Antibody Fv variants against a Sphingomonas PemK/MazF family toxin

The starting design is an antibody Fv that sits across a loop and a neighbouring strand surface of a type II toxin-antitoxin PemK/MazF family toxin from an unclassified Sphingomonas. All structures and outcomes here are inferred from computer predictions, and none is measured.

Target sequence: MIVVGVSKRAAAQKPRPFLVVQSDVFSDHATISLCPLTSVMSDTNLFRVSLEASPETGLDRDSEIQVDKLETLDRNEIVKIIGTIPITTMTRVDDALRRWLEL

Starting design: VH: EVQLVESGGGLVQPGRSLRLSCTTSGFEFSDYHMSWFRQAPGKGLEWVGFIRTKSQSSTAEYAAFVKGRFTISRDDSRSIAYLQMTSLKPEDTAVYYCSRREQYFHYYMYWGQGTLVTVSS VL: DILMTQTPLSLSVTPGQPASISCKSSQSLLNKYGNTKLYWYLQKPGQSPQLLIYEASNRASGVPERFSGSGSGTDFTLKIRRVEAEDVGVYYCMQQLQFPLTFGQGTKVEIK

Computed backbone of the complex, before any changes:
Amino acid sequence: MIVVGVSKRAAAQKPRPFLVVQSDVFSDHATISLCPLTSVMSDTNLFRVSLEASPETGLDRDSEIQVDKLETLDRNEIVKIIGTIPITTMTRVDDALRRWLEL
Amino acid sequence: EVQLVESGGGLVQPGRSLRLSCTTSGFEFSDYHMSWFRQAPGKGLEWVGFIRTKSQSSTAEYAAFVKGRFTISRDDSRSIAYLQMTSLKPEDTAVYYCSRREQYFHYYMYWGQGTLVTVSS
Amino acid sequence: DILMTQTPLSLSVTPGQPASISCKSSQSLLNKYGNTKLYWYLQKPGQSPQLLIYEASNRASGVPERFSGSGSGTDFTLKIRRVEAEDVGVYYCMQQLQFPLTFGQGTKVEIK
Repeated sequence: MIVVGVSKRAAAQKPRPFLVVQSDVFSDHATISLCPLTSVMSDTNLFRVSLEASPETGLDRDSEIQVDKLETLDRNEIVKIIGTIPITTMTRVDDALRRWLEL
Repeated sequence: EVQLVESGGGLVQPGRSLRLSCTTSGFEFSDYHMSWFRQAPGKGLEWVGFIRTKSQSSTAEYAAFVKGRFTISRDDSRSIAYLQMTSLKPEDTAVYYCSRREQYFHYYMYWGQGTLVTVSS
Repeated sequence: DILMTQTPLSLSVTPGQPASISCKSSQSLLNKYGNTKLYWYLQKPGQSPQLLIYEASNRASGVPERFSGSGSGTDFTLKIRRVEAEDVGVYYCMQQLQFPLTFGQGTKVEIK
């Protein structure tokens, strides 16, 4: 699930897209675990997963999921849900998370 | 500063063609989908069509009244969107506006001043 | 196509009094993510449209607090708590759930 959030800890408080990586079983939890998205492409980063813009993702420009920048927002910092990602992309994110967390 | 300026309007005879331009500045044009809207004199707003970013293959959507007569295109290198109108009819007489679709929220906040197209014999 | 119906089509208001505009859609504007794709625009005389409310109830940046939007599903309301002279113009609701994007007929607000 791709959401737009505003971190109250960030100085600019600019709306940004995130991929929710927290299990849906815990969807009523006060905090949400997510990976930020960026349109600034990396040449070499093992913990970035490519994501194409599409109506399904709600993204207007191609992005990368920054798995190594896993973070937590309060539920009230989530503004809206804008889309979803393909299952195959989610599998790549899962694999990258396991590598990042050494699980 | 975000700016959009429509141009190319004027008086044309029915059946003729006209190309409108939406010249933009103050933002990265290639990051935004664009819509065209119109408003006939004394009437309400009407959506004309929409063009996606290059990342989504610059595909376009049109209102039914267009019926293949209008084509929306974009030139990302010049930061310009176009509305090519052909087979113009008197009912196409309107002020034409362009607006960018905002990222994520997808609403239309910034609009040009509009350009008047008059189709009359 | 989603039909958008506004009432009233014209409204004459004493300054400082409230105003209320209704917009009804021919089908629900709730998308699968829980976002209500209903938007309110104001077009002041001689100007381009300006966004007032997005997704039924959220004020756009710079919009005064006297404007509020409410509603869900198919029935929506724009309220102006205390009308000011600068609020004169035509108010439009618009849906963005699906193409074609469609507007209500507009509500002209005047000061009497």

Numbering runs sequentially along each chain. Binder residues are labelled VH or VL, and unlabelled residues belong to the target. The VH loops gather around the target loop bearing Asp60 and Arg61, while CDR-H3 also reaches Val4, Pro15, Pro17 and Val79. VL lies along Lys80 to Thr84. Each variant is built on and compared with the reference, the best design so far.

The first variant has glutamate in place of VH Asp31, which packs against Arg61 and forms a salt bridge with it, and tryptophan in place of VL Tyr33, which rests on Ile81 to Thr84. It performs about level with the reference in silico. Both new residues keep the old contacts, so a longer acid and a larger ring appear to be tolerated.

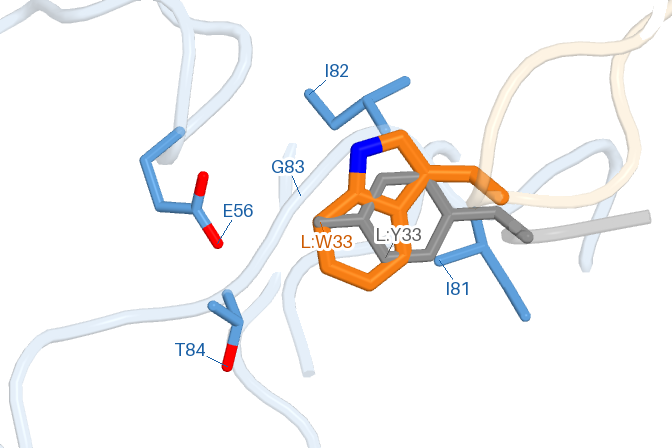
Tryptophan (orange) in place of VL Tyr33 (gray), with target residues Glu56 and Ile81 to Thr84 (blue). The close-ups each come from a single predicted structure, whose polar contacts are dashed; a bond that most other predictions lack is treated as absent in the text.

Valine in place of VL Leu30 changes a CDR-L1 residue with no lasting target contact. The computed outcome is essentially unchanged. Valine also stays clear of the target, and VH Gln103 loses its packing on Asp60 at no evident cost.

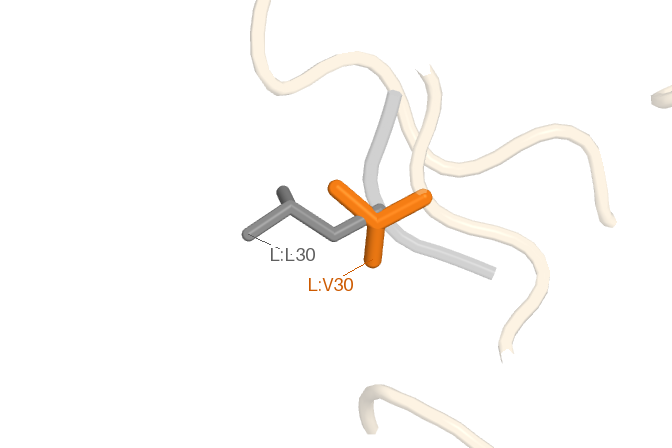
Valine in place of VL Leu30, with no target residue near enough to draw.

Next come asparagine in place of VH Thr53, which hydrogen-bonds to the Asp60 backbone, and threonine in place of VL Glu55, the salt-bridge partner of Lys80. The variant underperforms badly in silico, and no reliable binding mode emerges. Threonine cannot pair with the lysine's charge and asparagine may fit the loop poorly, but either change could be responsible.

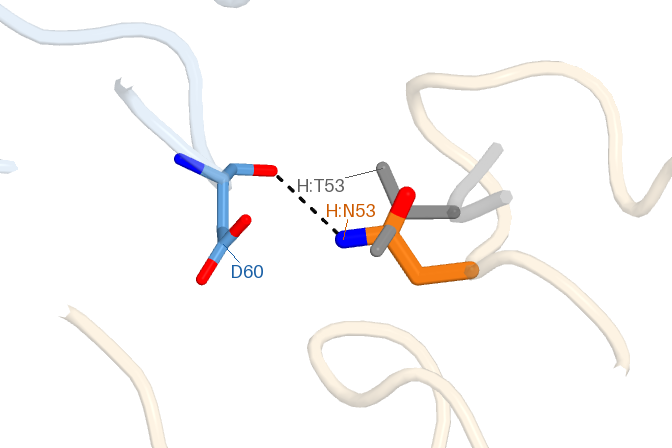
Asparagine in place of VH Thr53, beside target Asp60.

Another variant has leucine in place of VH Phe29, which makes no steady contact, and tyrosine in place of VH Gln56, which lies against Ala53 and Ser54 and hydrogen-bonds to the Leu59 backbone. It outperforms the reference in silico and replaces it, with both changes carried forward. The tyrosine keeps those contacts, extends over Pro55 and Asp60, and adds a hydrogen bond to the Ser54 backbone. VH Tyr104 gains packing on Ile82 and a backbone hydrogen bond to Asp60, while VH Asp31 stops packing on Arg61. Fuller coverage of the loop is a plausible reason, though the leucine, still out of contact, may contribute indirectly.

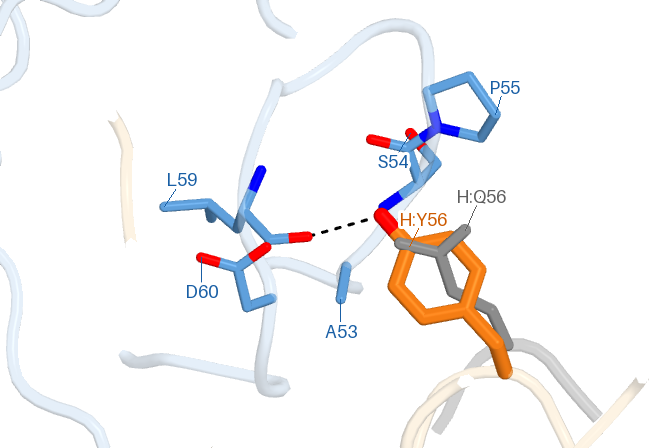
Tyrosine in place of VH Gln56, with target Ala53, Ser54, Pro55, Leu59 and Asp60.

Aspartate in place of VH Phe105 removes a CDR-H3 ring that sits against Val4, Pro15, Val79 and Lys80. In silico, this underperforms. The aspartate forms a salt bridge with Lys80 but gives up the ring's packing, and VH Gln103 leaves Asp60. A charge pair seems a poor trade for covering this largely nonpolar patch.

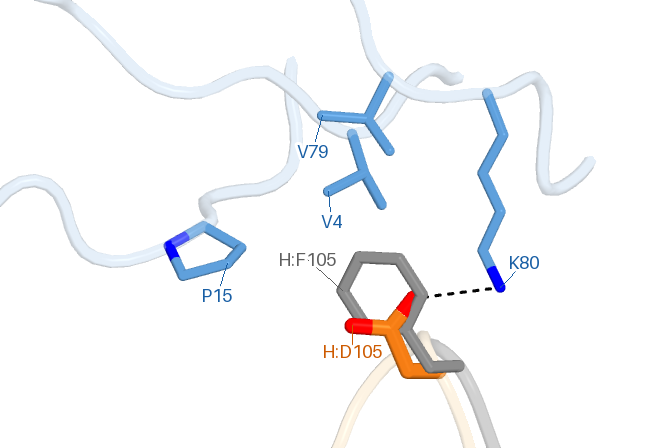
Aspartate in place of VH Phe105, with target Val4, Pro15, Val79 and Lys80.

Glutamine in place of VH Tyr56, which covers Ala53 to Pro55 and Asp60, is paired with lysine in place of VH Gln103, which packs on Asp60. The pair underperforms the reference in silico. Glutamine returns to its original, smaller footprint, the lysine only grazes Asp60, and VH Tyr104 loses its backbone bond to that residue. This fits a benefit from covering more of the loop, although the lysine may share the blame.

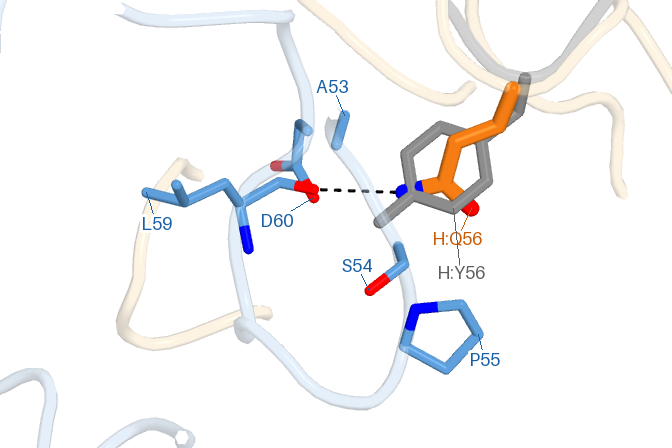
Glutamine in place of VH Tyr56, with target Ala53, Ser54, Pro55, Leu59 and Asp60.

The next variant has glutamine in place of VH Asp31, the partner of Arg61, and lysine in place of VH Phe105, the ring on the patch around Val79. It underperforms by a wide margin in silico, with no dependable placement on the target. Losing a salt bridge and bringing a positive charge toward nonpolar residues and Lys80 are both likely costs.

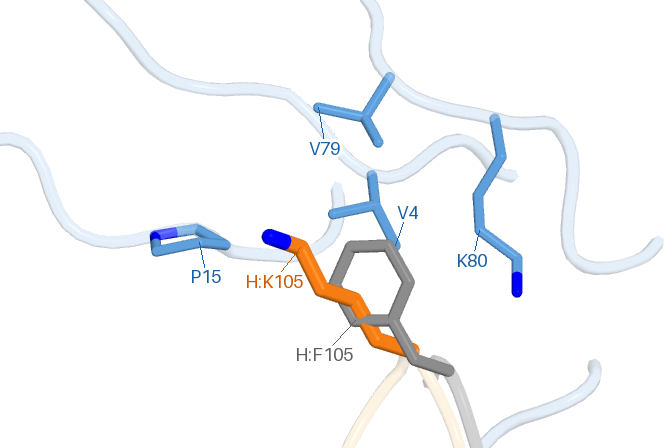
Lysine in place of VH Phe105, with target Val4, Pro15, Val79 and Lys80.

In CDR-H2, leucine in place of VH Thr53 removes a hydrogen bond to the Asp60 backbone and packing on Arg61, while tryptophan in place of VH Tyr56 enlarges the ring over Ala53 to Pro55. Together they underperform in silico. Leucine merely packs on Asp60. Tryptophan still covers Ala53 to Pro55 but bonds to the backbone of Asp60 instead of Ser54 and Leu59. VL Tyr33 gains a bond to the Glu56 backbone, yet VH Ser55 loses Arg61 and Asp62, and VH His33 stops packing on Asp60. The added bulk may unsettle the fit around this loop.

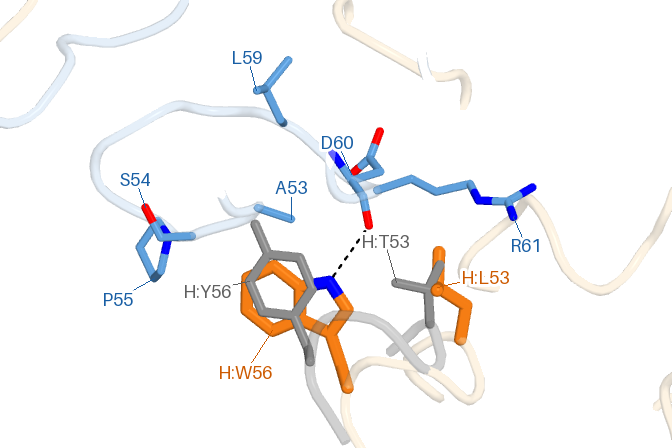
Tryptophan in place of VH Tyr56 and leucine in place of VH Thr53, with target Ala53 to Pro55 and Leu59 to Arg61.

Methionine in place of VH Tyr56 alone removes the ring and its hydrogen bonds to the Ser54 and Leu59 backbones. In silico the variant roughly matches the reference, which stays. Methionine packs on Ala53, Ser54 and Pro55 without those bonds, and VH Gln103 and VH Tyr104 lose contacts with Asp60. Nonpolar coverage reaching Pro55 therefore seems to matter more than hydrogen bonding here.

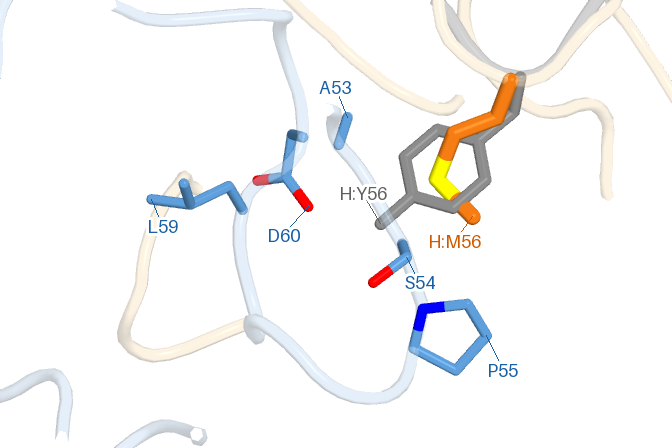
Methionine in place of VH Tyr56, with target Ala53, Ser54, Pro55, Leu59 and Asp60.

VH Tyr104 packs on Val4, Pro17 and Ile82, and its backbone hydrogen-bonds to Asp60 and Lys80. Glutamine in place of it is combined with leucine in place of VL Glu55, the acid facing Lys80. The result underperforms heavily in silico and has no trustworthy pose. Both the lost ring and the lost salt bridge could explain this.

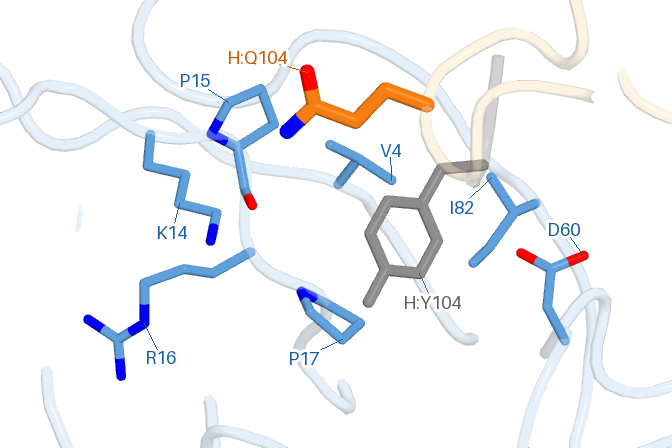
Glutamine in place of VH Tyr104, overlaid on the reference pose, with target residues including Val4, Pro17, Asp60 and Ile82.

Arginine in place of VH Tyr104, the ring against Val4, Pro17 and Ile82, comes with glutamine in place of VH Ser30, which just brushes Arg61. This variant greatly underperforms in silico, and its position on the target is uncertain. A charged group in a hydrophobic site is the likelier cause, though it is not tested alone.

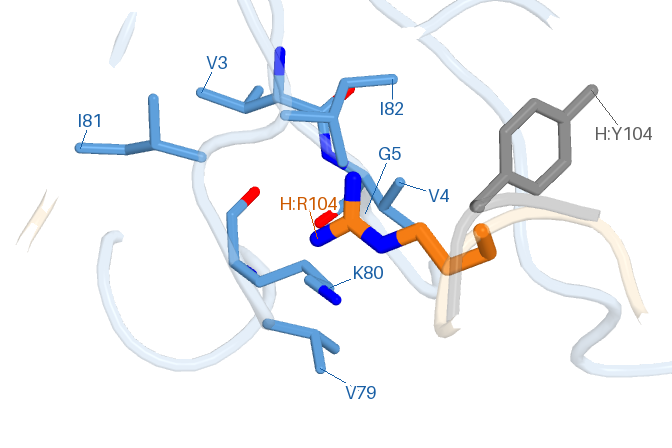
Arginine in place of VH Tyr104, overlaid on the reference pose, with target Val3 to Gly5 and Val79 to Ile82.

Lysine in place of VH Asp31 reverses the charge paired with Arg61, and alanine in place of VH Tyr104 trims the side chain that meets Val4, Pro17 and Ile82. In silico the variant underperforms severely, yielding no credible complex. The lysine probably repels Arg61, while alanine would leave the hydrophobic site unfilled.

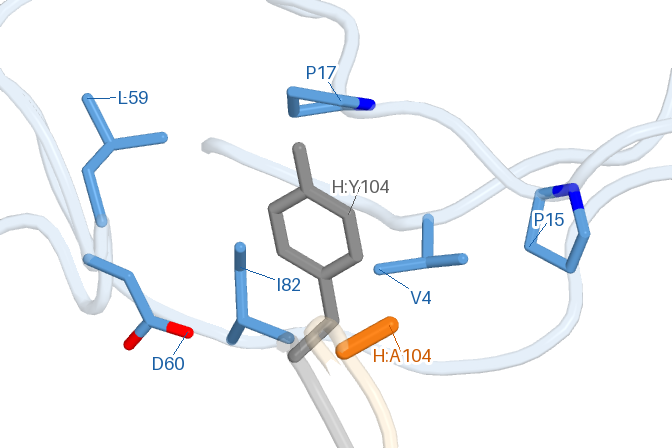
Alanine in place of VH Tyr104, with target residues including Val4, Pro17 and Ile82.

Another pairing puts aspartate in place of VH Ser55, which packs on Arg61 and hydrogen-bonds to the Asp62 backbone, and leucine in place of VL Lys37, whose positive charge lies close to Lys80. It outperforms in silico, and both changes enter the new reference. The aspartate keeps the serine's contacts, adds a salt bridge to Arg61 and packs on Asp62 despite their like charges. The leucine makes no steady contact, and VH Tyr104 loses its backbone bond to Asp60. The gain may come from the new charge pair, from relieved repulsion at Lys80, or from both.

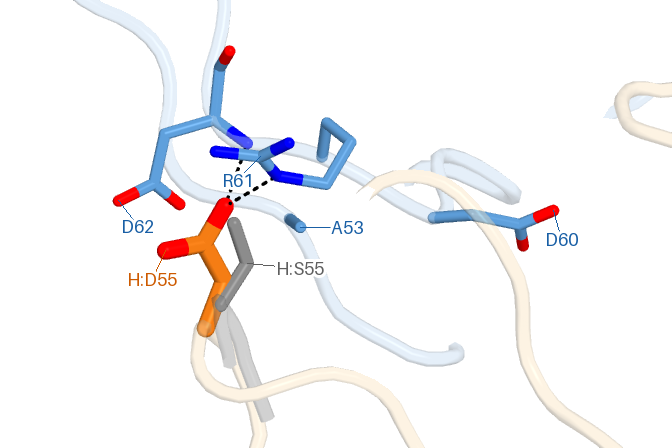
Aspartate in place of VH Ser55, with target Ala53, Asp60, Arg61 and Asp62.

Serine in place of VH Tyr107 shrinks a CDR-H3 residue that has no stable contact with the target. This variant outperforms the reference in silico and succeeds it. Serine makes no steady contact either, while VH Phe105 loses Val4 and VH His106 loses its hydrogen bond to Asp60. The contacts do not explain the gain.

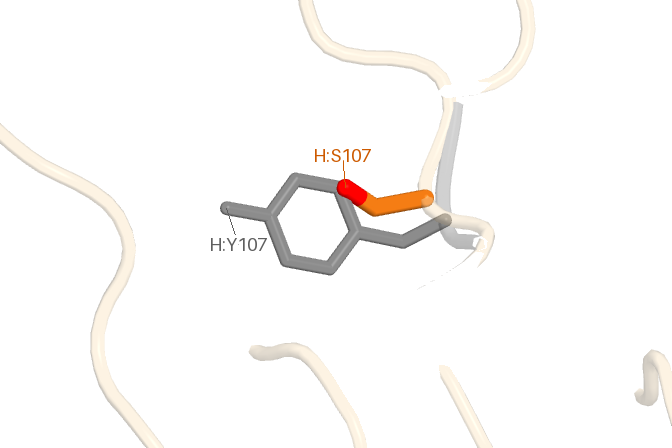
Serine in place of VH Tyr107, with no target residue near enough to draw.

Lysine in place of VH Asp31 and lysine in place of VH Arg101 alter the salt-bridge partners of Arg61 and Asp60, respectively. The variant underperforms in silico. VH Lys31 hardly reaches Asp60 or Arg61, VH Lys101 holds no lasting contact, and the VH Ser30 backbone loses a hydrogen bond to Arg61. The loss of both bridges is the likely reason, and positive charge alone does not seem to reproduce the arginine's hold.

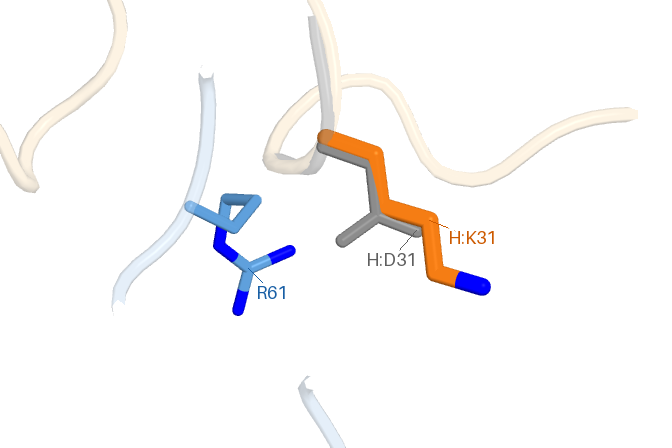
Lysine in place of VH Asp31, beside target Arg61.

Isoleucine in place of VH Asp31, the acid paired with Arg61, is combined with leucine in place of VH Phe105, which now rests on Pro15, Val79 and Lys80. In silico, the combination underperforms by a large margin. Isoleucine packs on Arg61 without a salt bridge, and leucine packs only on Pro15, with a backbone bond to Lys80. VH Tyr104 and VH His106 regain bonds to Asp60, but VH Ser30, VH His33 and VH Asp55 each lose contacts with the target loop. Hydrophobic character alone appears unable to replace the acid and the ring together.

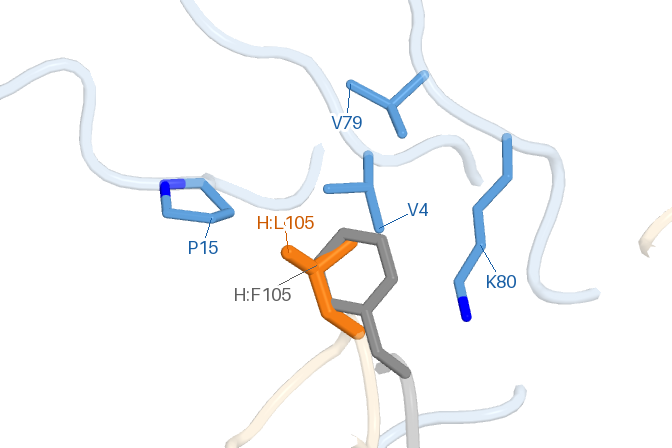
Leucine in place of VH Phe105, with target Val4, Pro15, Val79 and Lys80.

The best design overall carries VH Leu29, VH Asp55, VH Tyr56, VH Ser107 and VL Leu37. It far outperforms the starting design in silico, and its interface is predicted with confidence.

Final design: VH: EVQLVESGGGLVQPGRSLRLSCTTSGFELSDYHMSWFRQAPGKGLEWVGFIRTKDYSSTAEYAAFVKGRFTISRDDSRSIAYLQMTSLKPEDTAVYYCSRREQYFHSYMYWGQGTLVTVSS VL: DILMTQTPLSLSVTPGQPASISCKSSQSLLNKYGNTLLYWYLQKPGQSPQLLIYEASNRASGVPERFSGSGSGTDFTLKIRRVEAEDVGVYYCMQQLQFPLTFGQGTKVEIK

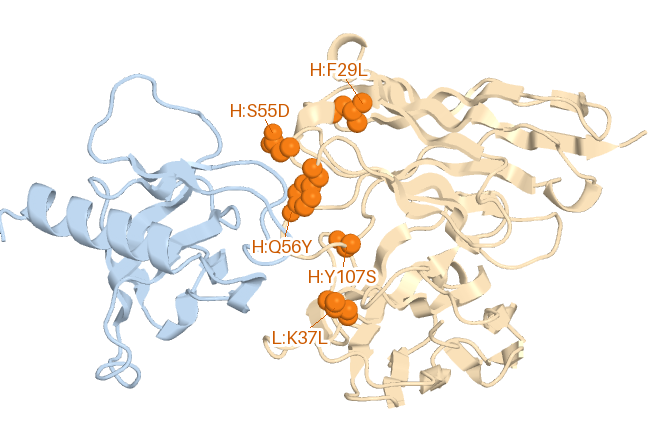
The final complex, with the target pale blue, the binder pale orange and side chains that differ from the start as orange spheres.

For this target, the predictions favor matched charges around a hydrophobic centre. Arg61 is best met by acids at VH 31 and VH 55, and Asp60 by VH Arg101, with hydrogen bonds from VH His33 and VH Thr53. Lys80 suits glutamate at VL 55 and a neutral residue at VL 37. Aromatic rings at VH 104 and VH 105 cover Val4, Pro15, Pro17, Val79 and Ile82, while tyrosine or methionine at VH 56 reaches Pro55. Tyrosine or tryptophan serves at VL 33 along Ile81 to Gly83, and serine is preferred to tyrosine at VH 107 for reasons that remain unclear. Many of these preferences rest on paired changes, so individual contributions are uncertain. The predictions weigh against small, polar or charged replacements for the rings at VH 104 and VH 105, added bulk at VH 53, and removing the acid at VH 31 or VL 55.